# Point mutations in a nanobody designed against PurS

The target is the PurS subunit of phosphoribosylformylglycinamidine synthase from Thermoplasmata.

Target sequence: MAVVEIRISLKEGVEDPEGKNTKKALELLGYNVGDVRVSKVFTIEINEHRDVLEVAKDMCKRLLANPVIHNYDIKLVMTDDEKAVQ

Starting nanobody (VHH), numbered sequentially along the chain: EVQLVESGGGLVQPGGSLRLSCAASGFTFSRFYMSWVRQAPGKGLEWIGVISSSGTANYNPSLKSLVTISRDNSKNTLYLQMNSLRAEDTATYYCARVVYISEDGTDLEYDIWGQGTTVTVSS

The predicted pose of the binder on its target:
């Protein structure tokens, strides 16, 4: 079992209406802020015995990310792989 | 214990070739991306390249003509072949286990490092 975090973010130049609305709301509350960008993070438990970073990349390519508007990055945050050899 | 141990460093003449090895133990080597990174004396870390668990490698563009990364998952061993070595290739060479990767494979984070093997290129 392994846990990954997959962050889906917008590419440079793609409009971010949620970010723009959030900036406006923060300014109305009195904060002095610049650009606000919104990303989505999927935290996924992967129970496959394959390379979890490769599995996560495949999930992004097939479902989680739109290559026209998104970037993604993947972090392995937990694995029980090492306890099996201890 | 999880361990990475580099070997194969030493003194080599300019224009020579060298193959470094990185022996992995204590984890399932075939499940991880691996990288080579080097540090010249008095300099910062320089990424050499990364190799996927299935053997696909991506390289630092400034080094790609000089190096080849390979792996043998049945031997739990990562390799770095270096050719046409120059004085500026003098460095300590590290292998490292990858736990973060950006989409294009150019931003990486590592959780386990070897202690390094020193390569000296001198006449």
């Amino acid at each position: 079992m392994a846990v990954v975090e997959i962050r889906i973010s917008l590419k440079e130049g793609v409009e971010d209406p949620e970010g723009k609305n959030t900036k406006k709301a923060l300014e109305l509350l009195g904060y002095n802020v610049g650009d606000v960008r919104v990303s989505k993070v999927f935290t996924i438990e992967i129970n496959e015995h394959r390379d979890v970073l490769e599995v996560a990349k495949d999930m992004c390519k097939r479902l989680l990310a739109n290559p026209v508007i998104h970037n993604y990055d993947i972090k392995l945050v937990m694995t029980d792989d090492e306890k099996a050899v201890q | 214990e999880v361990q990475l141990v580099e070997s194969g460093g030493g003194l080599v003449q300019p224009g020579g070739s060298l193959r470094l090895s990185c022996a992995a133990s204590g984890f399932t080597f075939s499940r991880f991306y691996m990288s080579w990174v080097r540090q010249a004396p008095g300099k910062g870390l320089e990424w050499i390249g990364v190799i996927s668990s299935s053997g696909t490698a991506n390289y630092n563009p400034s080094l790609k003509s000089l190096v080849t990364i390979s792996r043998d998952n049945s031997k739990n061993t990562l390799y770095l072949q270096m050719n046409s070595l120059r004085a500026e290739d003098t460095a300590t060479y590290y292998c490292a286990r990858v736990v973060y990767i950006s989409e294009d494979g150019t931003d990486l984070e590592y959780d386990i490092w070897g202690q390094g093997t020193t390569v000296t290129v001198s006449s």

All structures and effects on binding are computed predictions, presumably reasonable but not measured.

## G105Y

For the G105Y variant, predicted binding to the target improves greatly over the starting design. G105, in the binder's CDR3, has no lasting contact with the target, whereas the tyrosine forms a hydrogen bond with K57 on a target helix. Binder I101 also gains packing against target L53 and I74, so the benefit may come from a better-seated loop as well as the new bond. This variant becomes the reference, the design on which further mutations are made and against which they are judged.

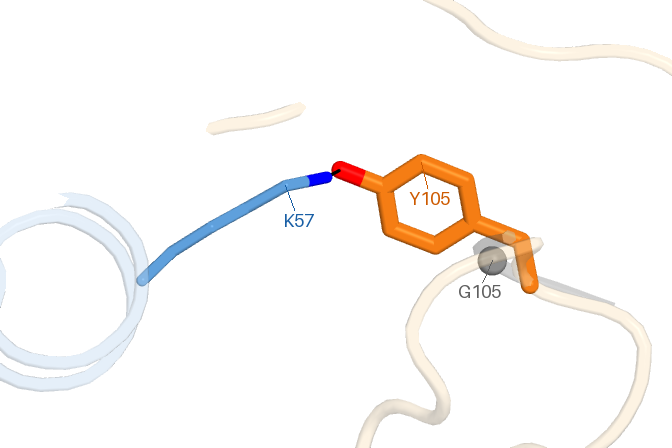
G105Y beside target K57, with the old side chain in gray, the new one in orange and the target residue in blue. Only one of the repeated predictions is pictured each time, with dashes for its possible hydrogen bonds; a bond that most other predictions lack is treated as absent in the text.

## D107S

The D107S mutation gives a binder predicted to be about as tight as the reference. Neither aspartate nor serine at this CDR3 position engages the target steadily, which suggests that the charge contributes little. Elsewhere, binder R31 loses its hydrogen bond to the backbone of target E48 without evident cost. The mutation is not kept.

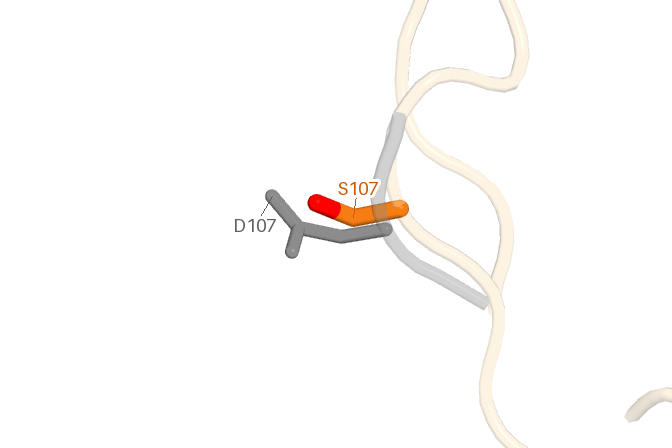
D107S, with no target residue near enough to be drawn.

## S30Y

The modelled interface after S30Y is about as stable as before. S30, in the binder's CDR1, makes no steady contact, and the tyrosine only grazes H49 and D51 in a target loop. Neighbouring binder R31 meanwhile loses its hydrogen bond to the backbone of target H49. The ring appears to reach the target without settling against it, and the reference is unchanged.

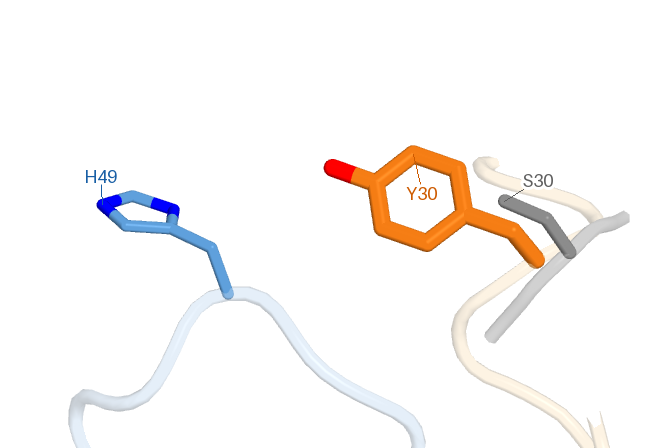
S30Y beside target H49.

## I101R

The I101R mutation is predicted to hurt binding severely. In the reference, I101 of CDR3 rests against target L53 and I74, and its backbone forms a hydrogen bond with that of I74, a strand residue. With arginine, the binder cannot be placed on the target with confidence. A long, charged side chain is probably a poor match for this hydrophobic patch between helix and strand. Isoleucine is retained.

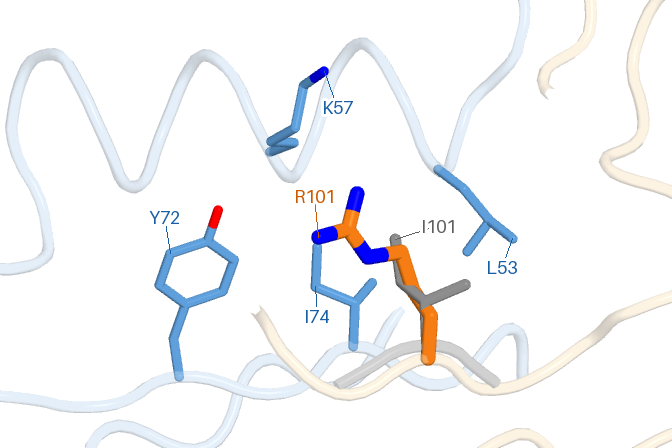
I101R with target L53, K57, Y72 and I74.

## V99W

With V99W, computed binding suffers greatly. V99, also in CDR3, pairs its backbone with that of target L76 and lies against the same residue. The tryptophan variant has no reliable bound arrangement, so its contacts cannot be described. A likely explanation is that the bulky indole does not fit where the two backbones must approach closely. The mutation is discarded.

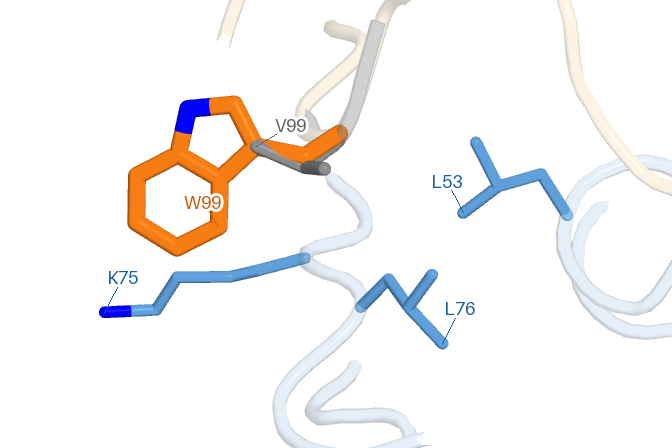
V99W with target L53, K75 and L76.

## G26Y

For the G26Y variant, binding is expected to persist essentially unchanged. G26, at the start of CDR1, only brushes target E82, and the tyrosine finds no steady partner. Added aromatic surface seems to offer nothing at this edge of the interface, and the reference keeps its glycine.

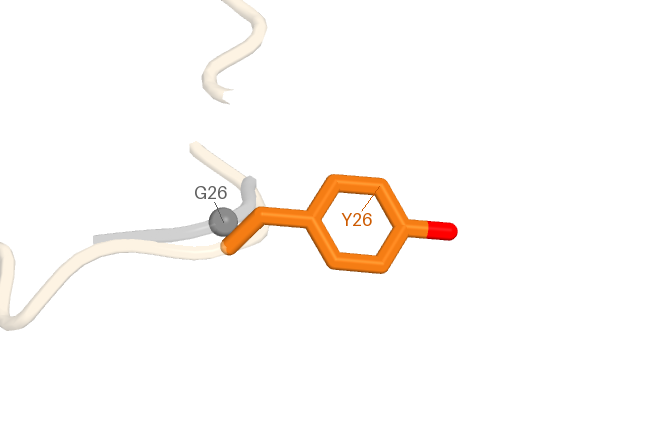
G26Y, with no target residue close enough to appear.

## S53H

The S53H mutation yields a binder predicted to be far looser than the reference. S53, in CDR2, sits against target D51 and forms hydrogen bonds with both D51 and E54. The histidine variant gives no trustworthy model of the complex. Histidine can also donate hydrogen bonds to carboxylates, so the difficulty is more plausibly the size of its ring at this close contact. Serine stays.

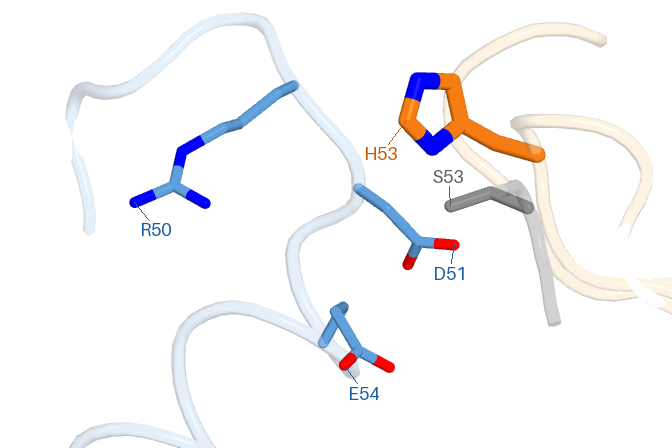
S53H with target R50, D51 and E54.

## V98T

After V98T, the computed interface is about as stable as that of the reference. Valine and threonine have similar shapes, and at this CDR3 position each makes only glancing contact with target L53. Hydrogen bonds from binder T28 to target D81 and from binder Y105 to target K57 disappear, which hints that the earlier gain from G105Y does not rest on its hydrogen bond alone. V98T is not carried forward.

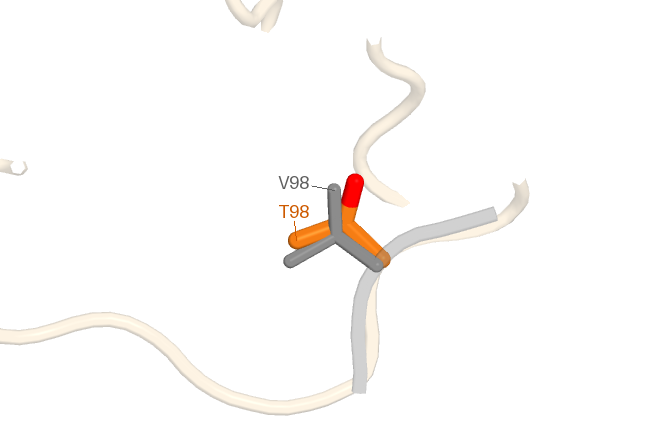
V98T, with no target residue within drawing distance.

## E109R

The E109R mutation seems to do little to predicted binding. E109, in CDR3, forms a salt bridge with target K75, while the arginine has no stable contact. The hydrogen bond between binder T28 and target D81 is also lost. Tolerance of a full charge reversal suggests that this salt bridge is dispensable, as ion pairs exposed to water often are. The reference stands.

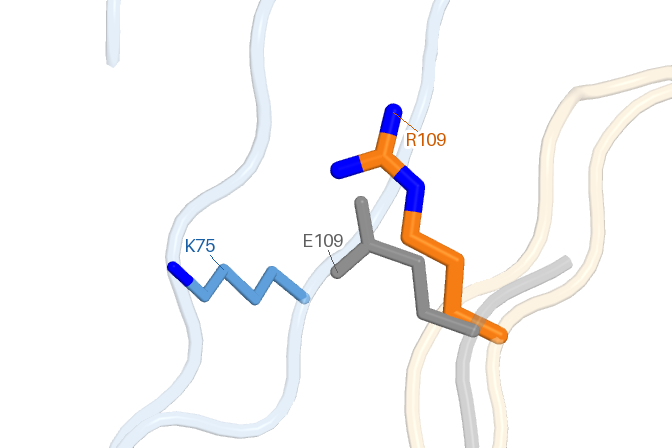
E109R beside target K75.

## V99D

In the case of V99D, modelled binding is essentially unaffected. The aspartate preserves the backbone hydrogen bond with target L76, gives up valine's packing against that residue and gains a salt bridge with target K75. Binder T28 also exchanges its hydrogen bond to target D81 for packing. Gains and losses may roughly cancel, and the contrast with tryptophan suggests that compactness matters more here than hydrophobicity. The reference keeps valine.

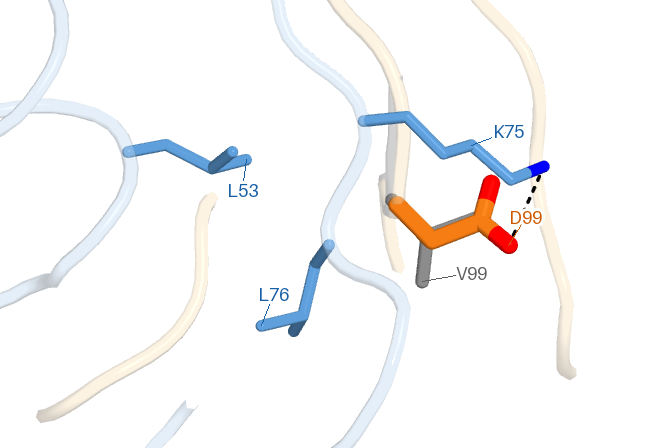
V99D with target L53, K75 and L76.

## Y33S

For the Y33S variant, binding is predicted to improve. Y33, in CDR1, lies across target D51, L53 and E54, where a loop runs into the helix. The serine instead forms hydrogen bonds with target D51 through both its side chain and its backbone.

The surrounding contacts shift too. Binder R31 gains a backbone-to-backbone hydrogen bond with target V52, and binder T28 and V98 settle against target D81 and L53, respectively. Binder S53 loses its side-chain hydrogen bonds to target D51 and E54, so these are apparently not essential. Removing the large ring may let CDR1 fit more closely against the target. This variant, carrying G105Y and Y33S, becomes the reference.

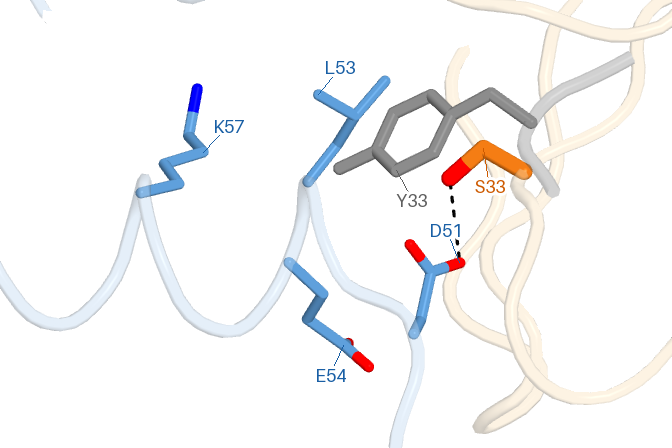
Y33S with target D51, L53, E54 and K57.

## V99P

The V99P mutation produces a binder expected to be much looser than the reference. Valine's packing and backbone hydrogen bond with target L76 give way to a complex that cannot be modelled with confidence. Proline is compact, but it lacks an amide hydrogen and restricts the backbone, so it probably disrupts the pairing with the target strand that both valine and aspartate maintain. The mutation is rejected.

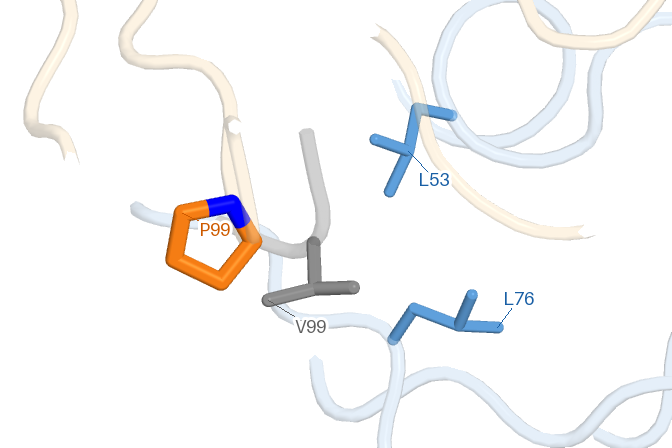
V99P with target L53 and L76.

## R31Q

The interface after R31Q is predicted to be far less stable. R31, in CDR1, forms a salt bridge with target D81, donates a hydrogen bond to the backbone of target E48, leans on target H49 and pairs its backbone with that of target V52. Glutamine merely skims these residues and their neighbours.

Binder V2, T28 and S52 also lose contacts with target E82, D81 and E54, respectively. The shorter, neutral side chain seems unable to bridge the two target loops that arginine reaches. The reference keeps R31.

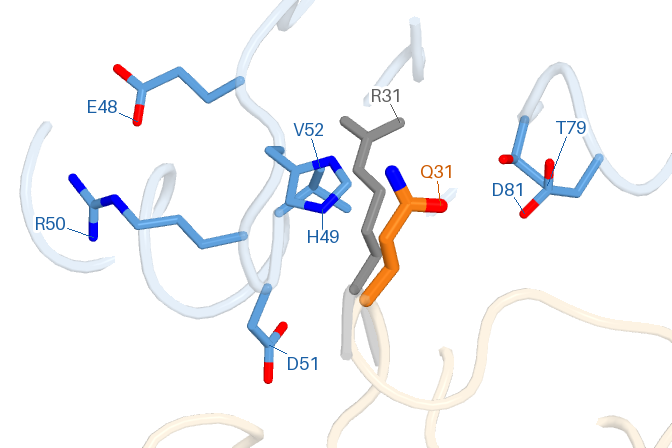
R31Q with target E48, H49, R50, D51, V52, T79 and D81.

## R31L

The R31L mutation appears to hurt modelled binding badly. Leucine makes van der Waals contact with target H49 and R50, but the salt bridge to target D81 and the hydrogen bonds to target E48 and V52 are gone. Binder T28 gains a backbone hydrogen bond to target D81, while binder V2 loses its packing against target E82. Nonpolar contact is apparently no substitute for arginine's polar network, and the mutation is dropped.

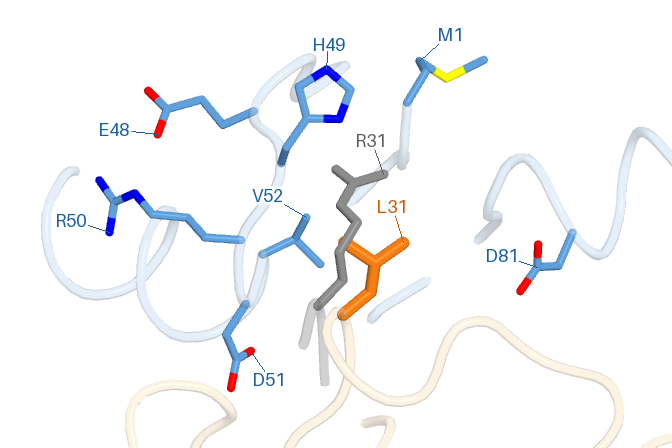
R31L with target M1, E48, H49, R50, D51, V52 and D81.

## D111L

With D111L, predicted binding suffers heavily. D111, in CDR3, lies near the similarly charged target E82, so removing its charge could in principle relieve repulsion. Yet the leucine variant has no dependable placement on the target, a result the interface contacts do not explain. One untested possibility is that the aspartate supports the shape of CDR3. It remains in the reference.

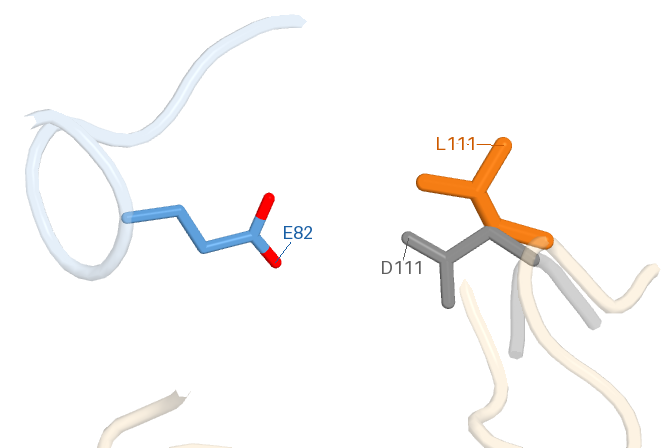
D111L beside target E82.

## S30Y in the Y33S background

For the S30Y variant of the current reference, computed binding improves. S30 now makes faint contact with target R50 and D51, and the tyrosine that replaces it rests against target H49. Binder R31 gives up its own packing with that histidine and gains a hydrogen bond to the backbone of target I46, while binder F27 comes to lie against target E82.

The same mutation is neutral when the binder still has Y33, so its benefit depends on Y33S, perhaps because a repositioned CDR1 lets the ring settle. The variant with G105Y, Y33S and S30Y becomes the reference.

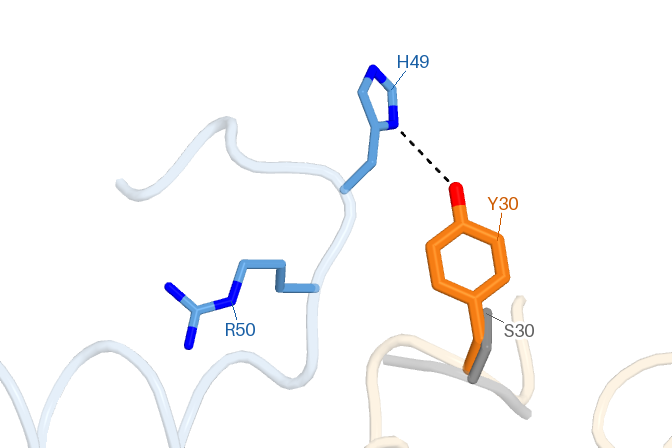
S30Y with target H49 and R50.

## R31K

The R31K mutation gives a binder predicted to be looser than the reference. Lysine preserves the salt bridge and packing with target D81, along with the backbone pairing with target V52. It loses the hydrogen bonds to the backbone of target I46 and E48, and the packing against V52. Nearby, binder Y30 gains contact with target R50, and binder F32 loses contact with target D81.

The penalty is milder than those of glutamine and leucine against their own reference. Positive charge therefore seems to supply part of arginine's contribution, with the hydrogen bonds of its guanidinium group probably adding more. Arginine is retained.

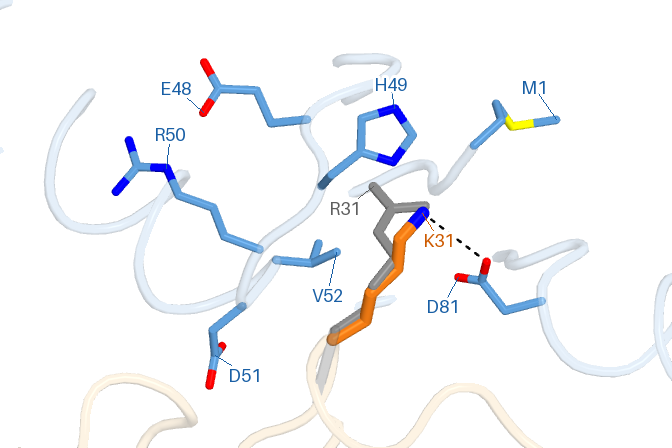
R31K with target M1, E48, H49, R50, D51, V52 and D81.

## Y100V

After Y100V, the modelled interface is much less stable. Y100, in CDR3, stretches along target D73, I74 and K75, whereas valine reaches only K75. Binder I101 gains contact with target K57, but binder T28, R31 and E103 lose hydrogen bonds to the backbone of target D81, I46 and Y72, respectively. The broad aromatic ring probably steadies the binder on the target strand, with effects that extend to CDR1. The mutation is not adopted.

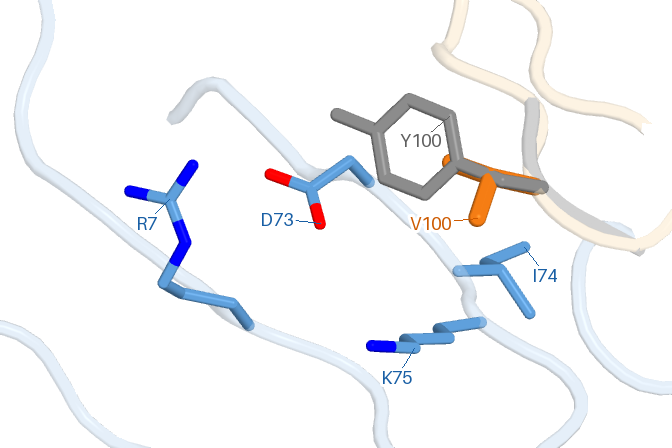
Y100V with target R7, D73, I74 and K75.

## The design with S30Y, Y33S and G105Y

The best design overall combines S30Y, Y33S and G105Y. It is predicted to bind far better than the starting nanobody, and its interface is modelled with confidence.

Final sequence: EVQLVESGGGLVQPGGSLRLSCAASGFTFYRFSMSWVRQAPGKGLEWIGVISSSGTANYNPSLKSLVTISRDNSKNTLYLQMNSLRAEDTATYYCARVVYISEDYTDLEYDIWGQGTTVTVSS

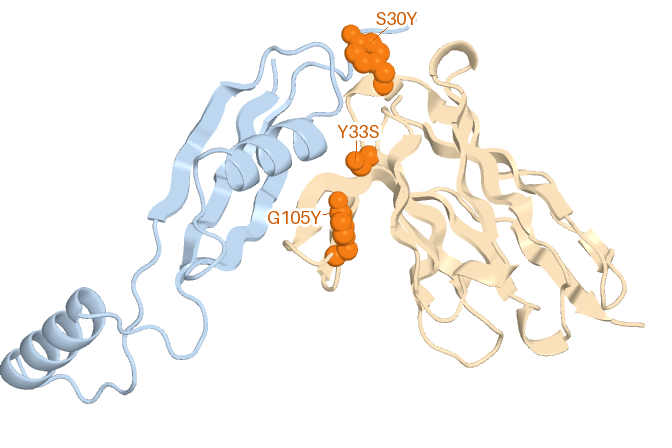
The whole final complex, with the target in pale blue, the binder in pale orange and the side chains changed by S30Y, Y33S and G105Y as orange spheres.

## What the predictions favor against PurS

The predictions favor a CDR3 that runs along the target strand, with binder V99, I101 and E103 pairing their backbones with target L76, I74 and Y72. Binder position 99 suits a compact residue that preserves this pairing, either valine or aspartate. Position 100 does far better with tyrosine's broad ring than with valine, and position 101 suits a hydrophobic side chain facing target L53 and I74. Tyrosine at binder position 105 extends the interface to target K57.

In CDR1, the favored anchor is arginine at position 31, which links target D81 to the backbone of target I46 and E48. Small polar residues are preferred at binder positions 33 and 53, near the acidic target D51. Once the binder has serine at position 33, tyrosine at position 30 adds useful contact with target H49.

The predictions disfavor tryptophan or proline at binder position 99, arginine at 101, histidine at 53, leucine at 111 and every tested replacement of R31, including lysine. The mutations tested at binder positions 26, 98, 107 and 109 make little difference, although S30Y shows that a neutral mutation can become useful after a nearby residue changes.